# Editing a minibinder against sulfurtransferase TusE

The target is sulfurtransferase TusE: MLIFEGKEIETDTEGYLKESSQWSEPLAVVIAENEGISLSPEHWEVVRFVRDFYLEFNTSPAIRMLVKAMANKFGEEKGNSRYLYRLFPKGPAKQATKIAGLPKPVKCI

The starting binder is: SWFEDWEELFRLVEEYEREALRLVAQSAEEDDDDDEEDVKEVVRTFFEIVRKEVRENAKKGNEEFKEEAIKRIRSFVSIWRDDN

Here is the predicted structure of the unmutated complex.
């Protein structure tokens, strides 16, 4: 549960939104702050990429898939683990998915 | 012809799933973040969703979905290829 604009927004115990339809870019900023992240343009590029990925394939990417997909679209300069972990230190696939307001991967443990 | 056989589309989906899983295994990265089992689970989930959609669209006779399904599958598999 988190508070956004005076309203309670339901999340699971790890901070993933329960209702993806409640997502907005201002809400993403709050989620990122709870993750210790100040969203930069580079962060937004990844967050929006993950949302587009989900819209196309109906599933969230694992880290290796995110790396490959980012490299295909933006080049290896941005499609590598070093770049992504700099932006999302606790796990790029997990943090970007959470900030993007997308469902936790069902069997990602 | 393949359009008359929704069963042929199912077979093609299975072939692409096997190819995607093979490419994941072959694209072993020296990265610290190699989550091979997690990646395989994402692949299986994607193809499971596609198979459900194929069944639903076969019941409706939605021929346009066949082409969309193939395009989506090829796009997904291309993630794992080192193509430019």
């Amino acid at each position: 549960m988190l508070i956004f604009e005076g309203k309670e927004i339901e999340t699971d115990t790890e901070g993933y939104l329960k209702e993806s339809s409640q997502w907005s870019e201002p809400l993403a900023v709050v989620i990122a702050e709870n993750e210790g992240i100040s969203l930069s343009p580079e962060h937004w590029e990844v967050v929006r990429f993950v949302r587009d990925f989900y819209l196309e394939f109906n599933t969230s990417p694992a880290i290796r898939m995110l790396v490959k997909a980012m490299a295909n679209k933006f080049g290896e300069e941005k499609g590598n683990s070093r770049y992504l972990y700099r932006l999302f230190p606790k796990g790029p696939a997990k943090q970007a998915t959470k900030i993007a307001g997308l469902p936790k991967p069902v069997k990602c443990i | 012809s393949w359009f008359e056989d929704w069963e042929e589309l199912f077979r093609l989906v299975e072939e692409y799933e096997r190819e995607a899983l093979r490419l994941v295994a072959q694209s072993a990265e020296e990265d610290d973040d190699d989550d091979e089992e997690d990646v395989k689970e994402v692949v299986r989930t994607f193809f499971e969703i596609v198979r459900k959609e194929v069944r639903e669209n076969a019941k409706k006779g939605n021929e346009e979905f066949k082409e969309e399904a193939i395009k989506r599958i090829r796009s997904f598999v291309s993630i794992w290829r080192d193509d430019n």

All structures and binding effects here are computational predictions, not measurements.

## D31M, D33L, F76M and I79V

Binder D31 grazes target S81, while D33 hydrogen-bonds to it and touches target I63 and Y85. On binder helix 3, F76 rests against target F57 and M65, and I79 contacts target F53, F57, K68, A69 and N72.

The predicted effect is strongly negative, and the candidate cannot be placed reliably. Weaker hydrophobic packing is a plausible cause, though no edit is isolated.

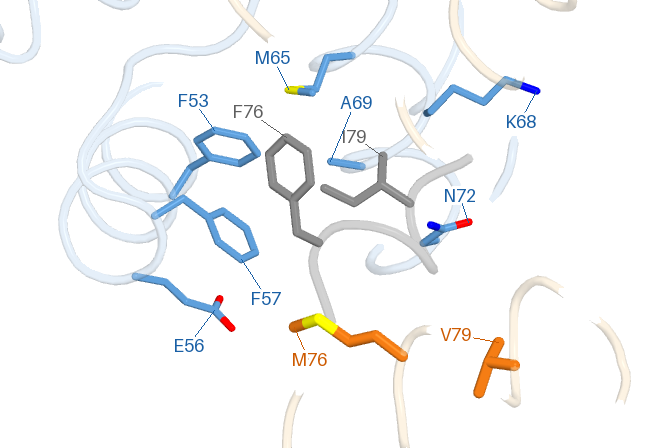
I79V and F76M overlaid on the earlier pose near target F53, F57 and M65, with old side chains gray, new ones orange and target residues blue. Here and below, any dashes link polar atoms that lie close in one sampled model; the description keeps to bonds found in a majority of the models.

## D31S, D35W, D38I and S75K

In the starting binder, D31 brushes target S81, D35 leans on target I63, and D38 skims target A62 and K107. Binder S75 hydrogen-bonds to target E56 and touches F57.

Together these edits are predicted to destabilize the complex severely. No dependable pose emerges, so crowding by the new tryptophan is only a guess.

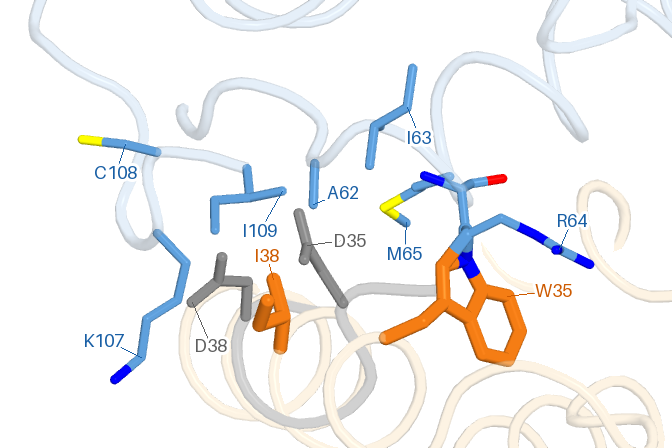
D38I and D35W near target A62, I63, R64, M65 and K107.

## S27R, D34P, D35N and E41Q

Binder S27 hydrogen-bonds to target R64, which binder D34 just reaches. D35 touches target I63, and binder E41 has no steady partner.

The predicted effect is negative, with the binding mode unresolved. The new arginine may repel target R64, or the proline may disturb binder helix 2.

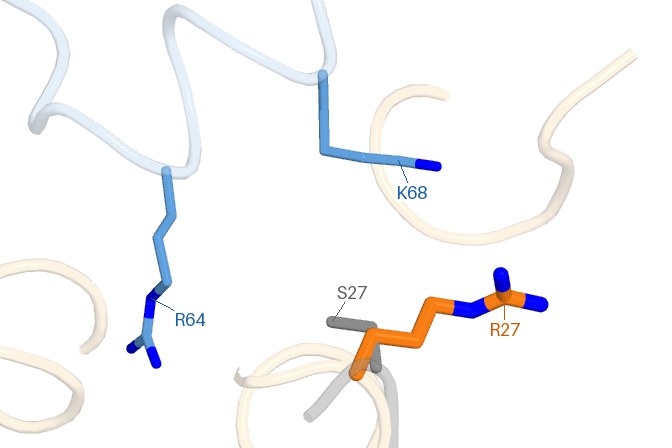
S27R beside target R64 and K68.

## D35A

This candidate trims only binder D35, which lies against target I63.

Predicted stability is essentially unchanged, and the starting binder remains the best design so far. The alanine grazes target I63 and R64, while binder V24 loses a backbone hydrogen bond to R64 and binder D33 leaves I63. These contacts appear dispensable.

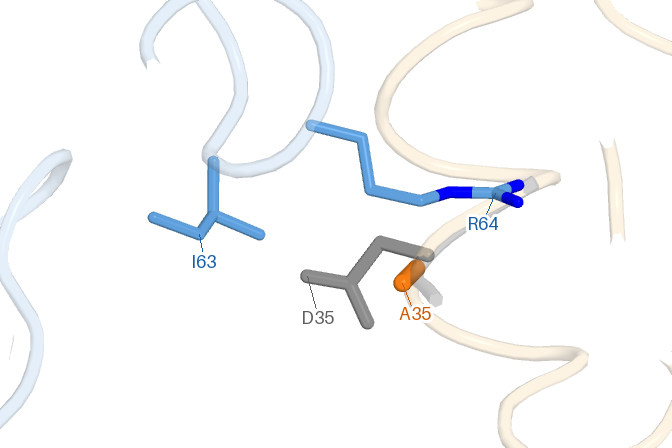
D35A beside target I63 and R64.

## S78L and W80R

On binder helix 3, S78 lightly touches target N72, and W80 lies across target R64, M65 and K68.

The pair is predicted to destabilize the complex. There is no trustworthy pose, but an arginine would probably be unwelcome between two positive target side chains.

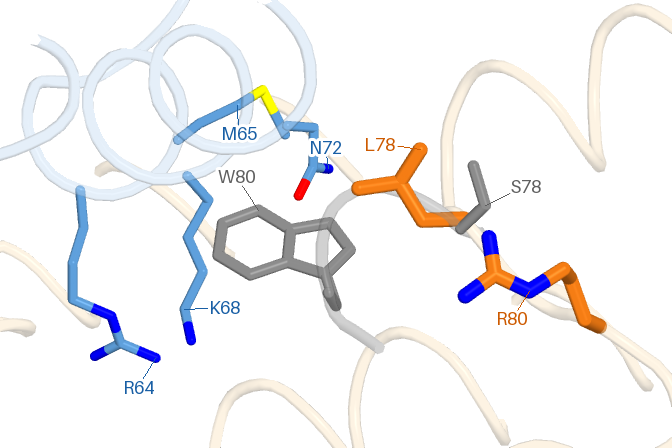
W80R and S78L overlaid on the earlier pose near target R64, M65, K68 and N72.

## W80L

The same binder tryptophan, spanning target R64, M65 and K68, becomes leucine.

The predicted effect is positive, and W80L is carried forward. Leucine keeps the contact with target M65, binder I79 now reaches M65 too, and binder R81 gains a backbone hydrogen bond to target K68. Some contacts go, including binder S75's hydrogen bond to target E56. A smaller hydrophobic side chain may let helix 3 settle around the methionine.

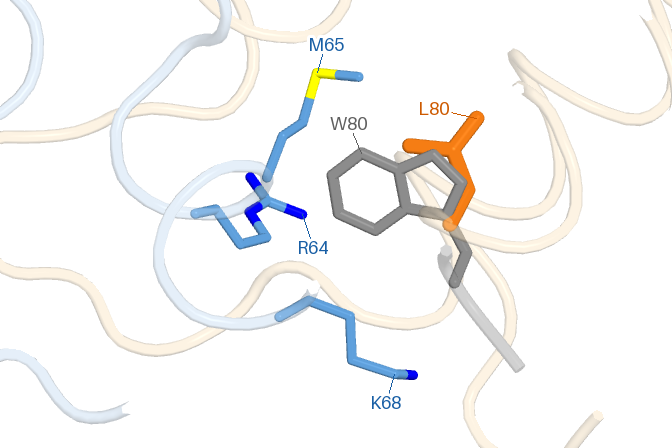
W80L beside target R64, M65 and K68.

## V39I, F76A and I79V

Binder V39 sits against target R64 and M65. Binder F76 and I79 share target F57 and M65, with I79 also meeting target F53 and K68.

Against the best design so far, the predicted effect is sharply negative. The candidate finds no convincing pose, possibly because shrinking both 76 and 79 hollows out the hydrophobic contact.

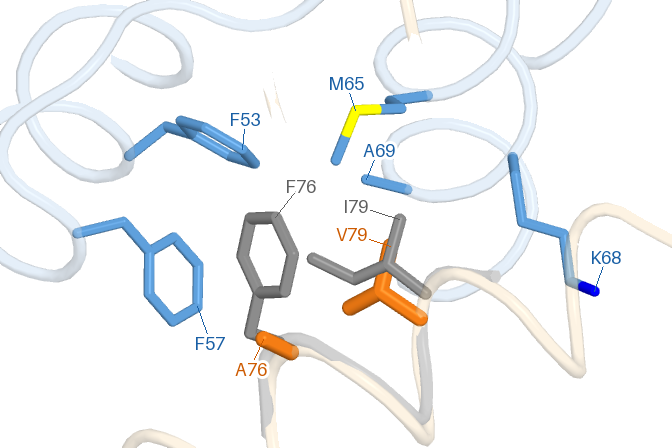
I79V and F76A overlaid on the earlier pose near target F53, F57 and M65.

## F46W

Binder F46, on helix 2, rests against target F57.

This edit alone is predicted to destabilize the complex greatly, leaving its geometry uncertain. Tryptophan is still aromatic, so the likely problem is fitting its larger ring beside F57.

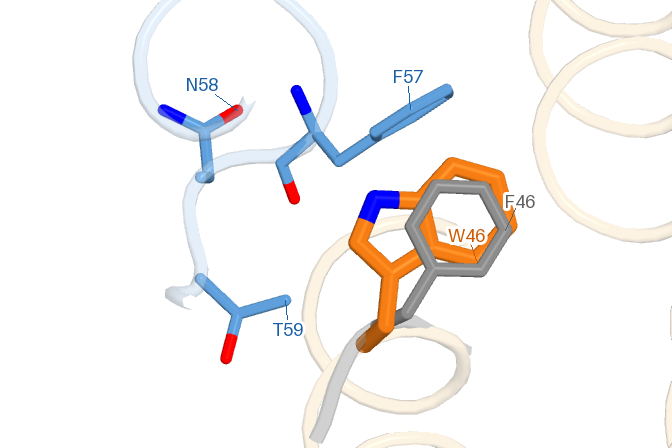
F46W overlaid on the earlier pose near target F57, N58 and T59.

## E29G, D35A, D38A and S75R

Binder E29 is a loop residue without a regular target contact. Binder D35 and D38 graze target R64 and A62 respectively, and binder S75 touches target F57.

The combination is predicted to stabilize the complex, and all four edits are kept. R75 lies along target E56 and F57 and forms a salt bridge with E56, while binder F76 gains target F53. The other edited positions make little or no contact.

Arginine's reach and charge make S75R the likeliest contributor, though it is not isolated. The similarly charged S75K belonged to a losing candidate, but with different companion edits.

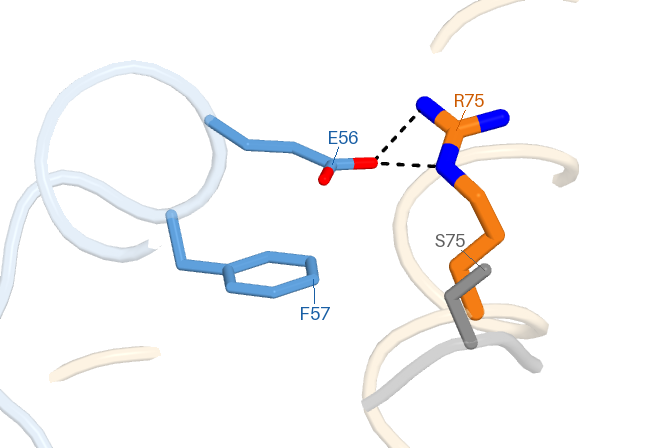
S75R beside target E56 and F57.

## R72F

Binder R72, a helical turn from R75, also lies against target E56 and F57.

A large negative effect is predicted. The phenylalanine still touches F57 but loses E56, suggesting that this acidic edge suits a long, positive side chain better than another ring.

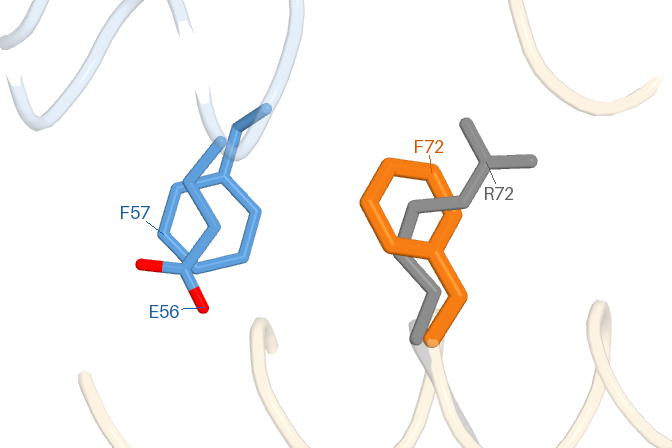
R72F near target E56 and F57, with the old binder overlaid on the new pose.

## E48S

Binder E48, on helix 2, has no lasting contact with the target.

The predicted effect is neutral, and the edit is not kept. Serine makes no steady contact either, which probably explains the indifference.

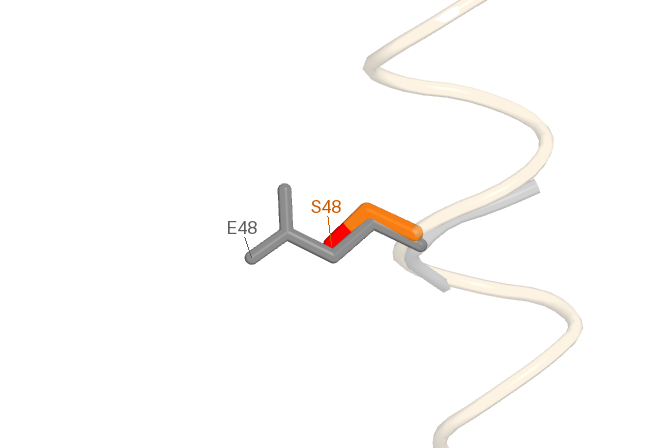
E48S, with no target residue near enough to draw.

## E41K, E53Q, F76V and D83E

Binder E41 now rests against target K107, and binder E53 skims target N58. F76 contacts target F53, F57 and M65, while binder D83 has no steady partner.

This candidate is predicted to destabilize the complex heavily and has no reliable pose. Valine may be too short to replace the ring at 76, and lysine at 41 could repel K107.

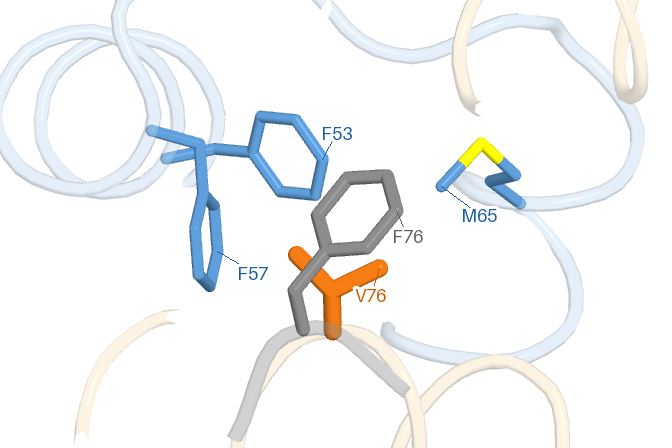
F76V beside target F53, F57 and M65.

## A28L, V39K, R72H and R81M

Binder A28 and R81 lightly touch target R64 and K68 respectively. V39 meets target R64 and M65, and R72 meets target E56 and F57.

The predicted effect is strongly negative, with no clear placement on the target. Lysine at 39 would add positive charge beside R64, and histidine at 72 lacks arginine's reach. Either could contribute.

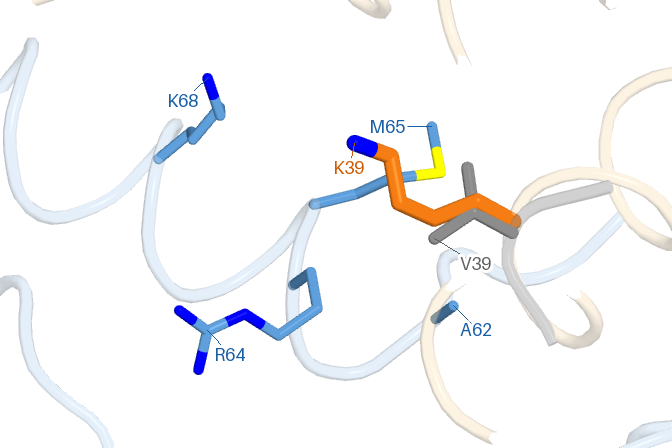
V39K near target A62, R64, M65 and K68.

## D82G and D83E

In the binder's tail, D82 forms a salt bridge with target K68, and D83 has no consistent contact.

These edits are predicted to stabilize the complex, giving a new best design so far. The salt bridge disappears, G82 only brushes target K68 and N72, and E83 just reaches N72. These contacts do not explain the gain.

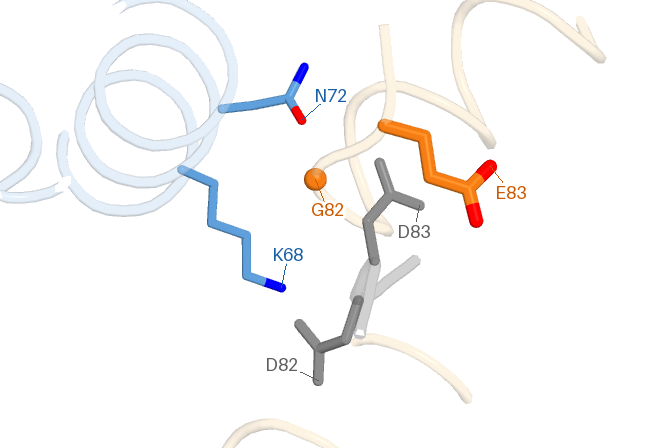
D82G and D83E near target K68 and N72, with the old binder overlaid on the new pose.

## E83I

The binder's new E83, in faint contact with target N72, becomes isoleucine.

Here the predicted effect is negative. I83 settles against target M65 and K68, but binder L80 loses both its M65 contact and its backbone hydrogen bond to K68. The tail seems to compete with the leucine for the same surface.

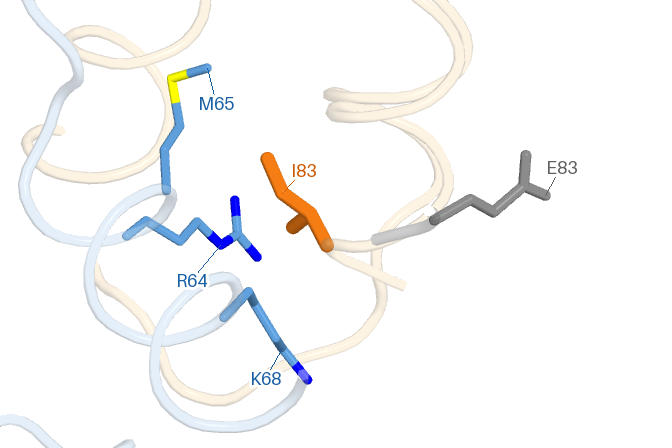
E83I near target R64, M65 and K68, with the old binder overlaid on the new pose.

## S27D, V39E and E68R

Binder S27 now grazes target K68, and V39 lies against target R64 and M65. Binder E68 has no steady target contact.

The trio is predicted to stabilize the complex and is kept. D27 and E39 both form salt bridges with target K68. D27 also makes a backbone hydrogen bond to R64, and E39 preserves the valine's packing. Binder R68 remains without a partner, while binder R72 trades packing against target E56 for hydrogen bonds to its backbone and to target N58.

Charge complementarity is the likely reason, consistent with the earlier losses involving S27R and V39K, though none of these edits is tested alone.

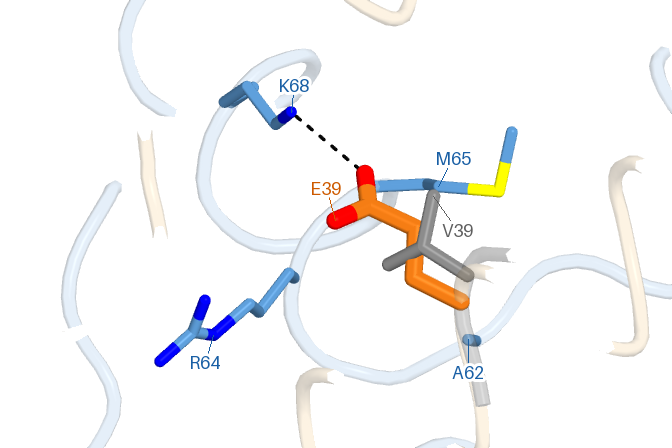
V39E near target A62, R64, M65 and K68.

## The resulting design

The overall best design carries S27D, E29G, D35A, D38A, V39E, E68R, S75R, W80L, D82G and D83E. Its complex is predicted to be far more stable than the starting one, with a confidently modelled interface.

Its sequence is: SWFEDWEELFRLVEEYEREALRLVAQDAGEDDDDAEEAEKEVVRTFFEIVRKEVRENAKKGNEEFKERAIKRIRRFVSILRGEN

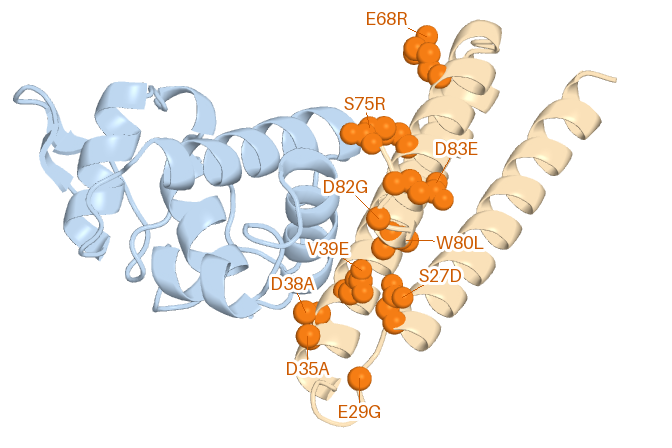
The final complex, with the target pale blue, the binder pale orange and side chains that differ from the start as orange spheres.

## What TusE wants from a binder

The predictions favor a closely fitted hydrophobic center over target F53, F57 and M65, supplied by binder V42, F46, F76, I79 and L80. Bigger is not automatically better: leucine beats tryptophan at 80, and phenylalanine beats it at 46. Every candidate replacing F76 fares much worse, although each also carries other edits.

Around that center, the predictions favor complementary charges: arginines at binder 72 and 75 facing target E56, and acidic residues at binder 27 and 39 facing target R64 and K68. Of these positions, only 72 is tested by a single edit.

They argue against an aromatic ring at binder 72, a hydrophobic residue at 83 that can displace L80 and, more tentatively, added positive charge near target R64 and K68. Binder positions 35 and 48 accept smaller side chains with little predicted change.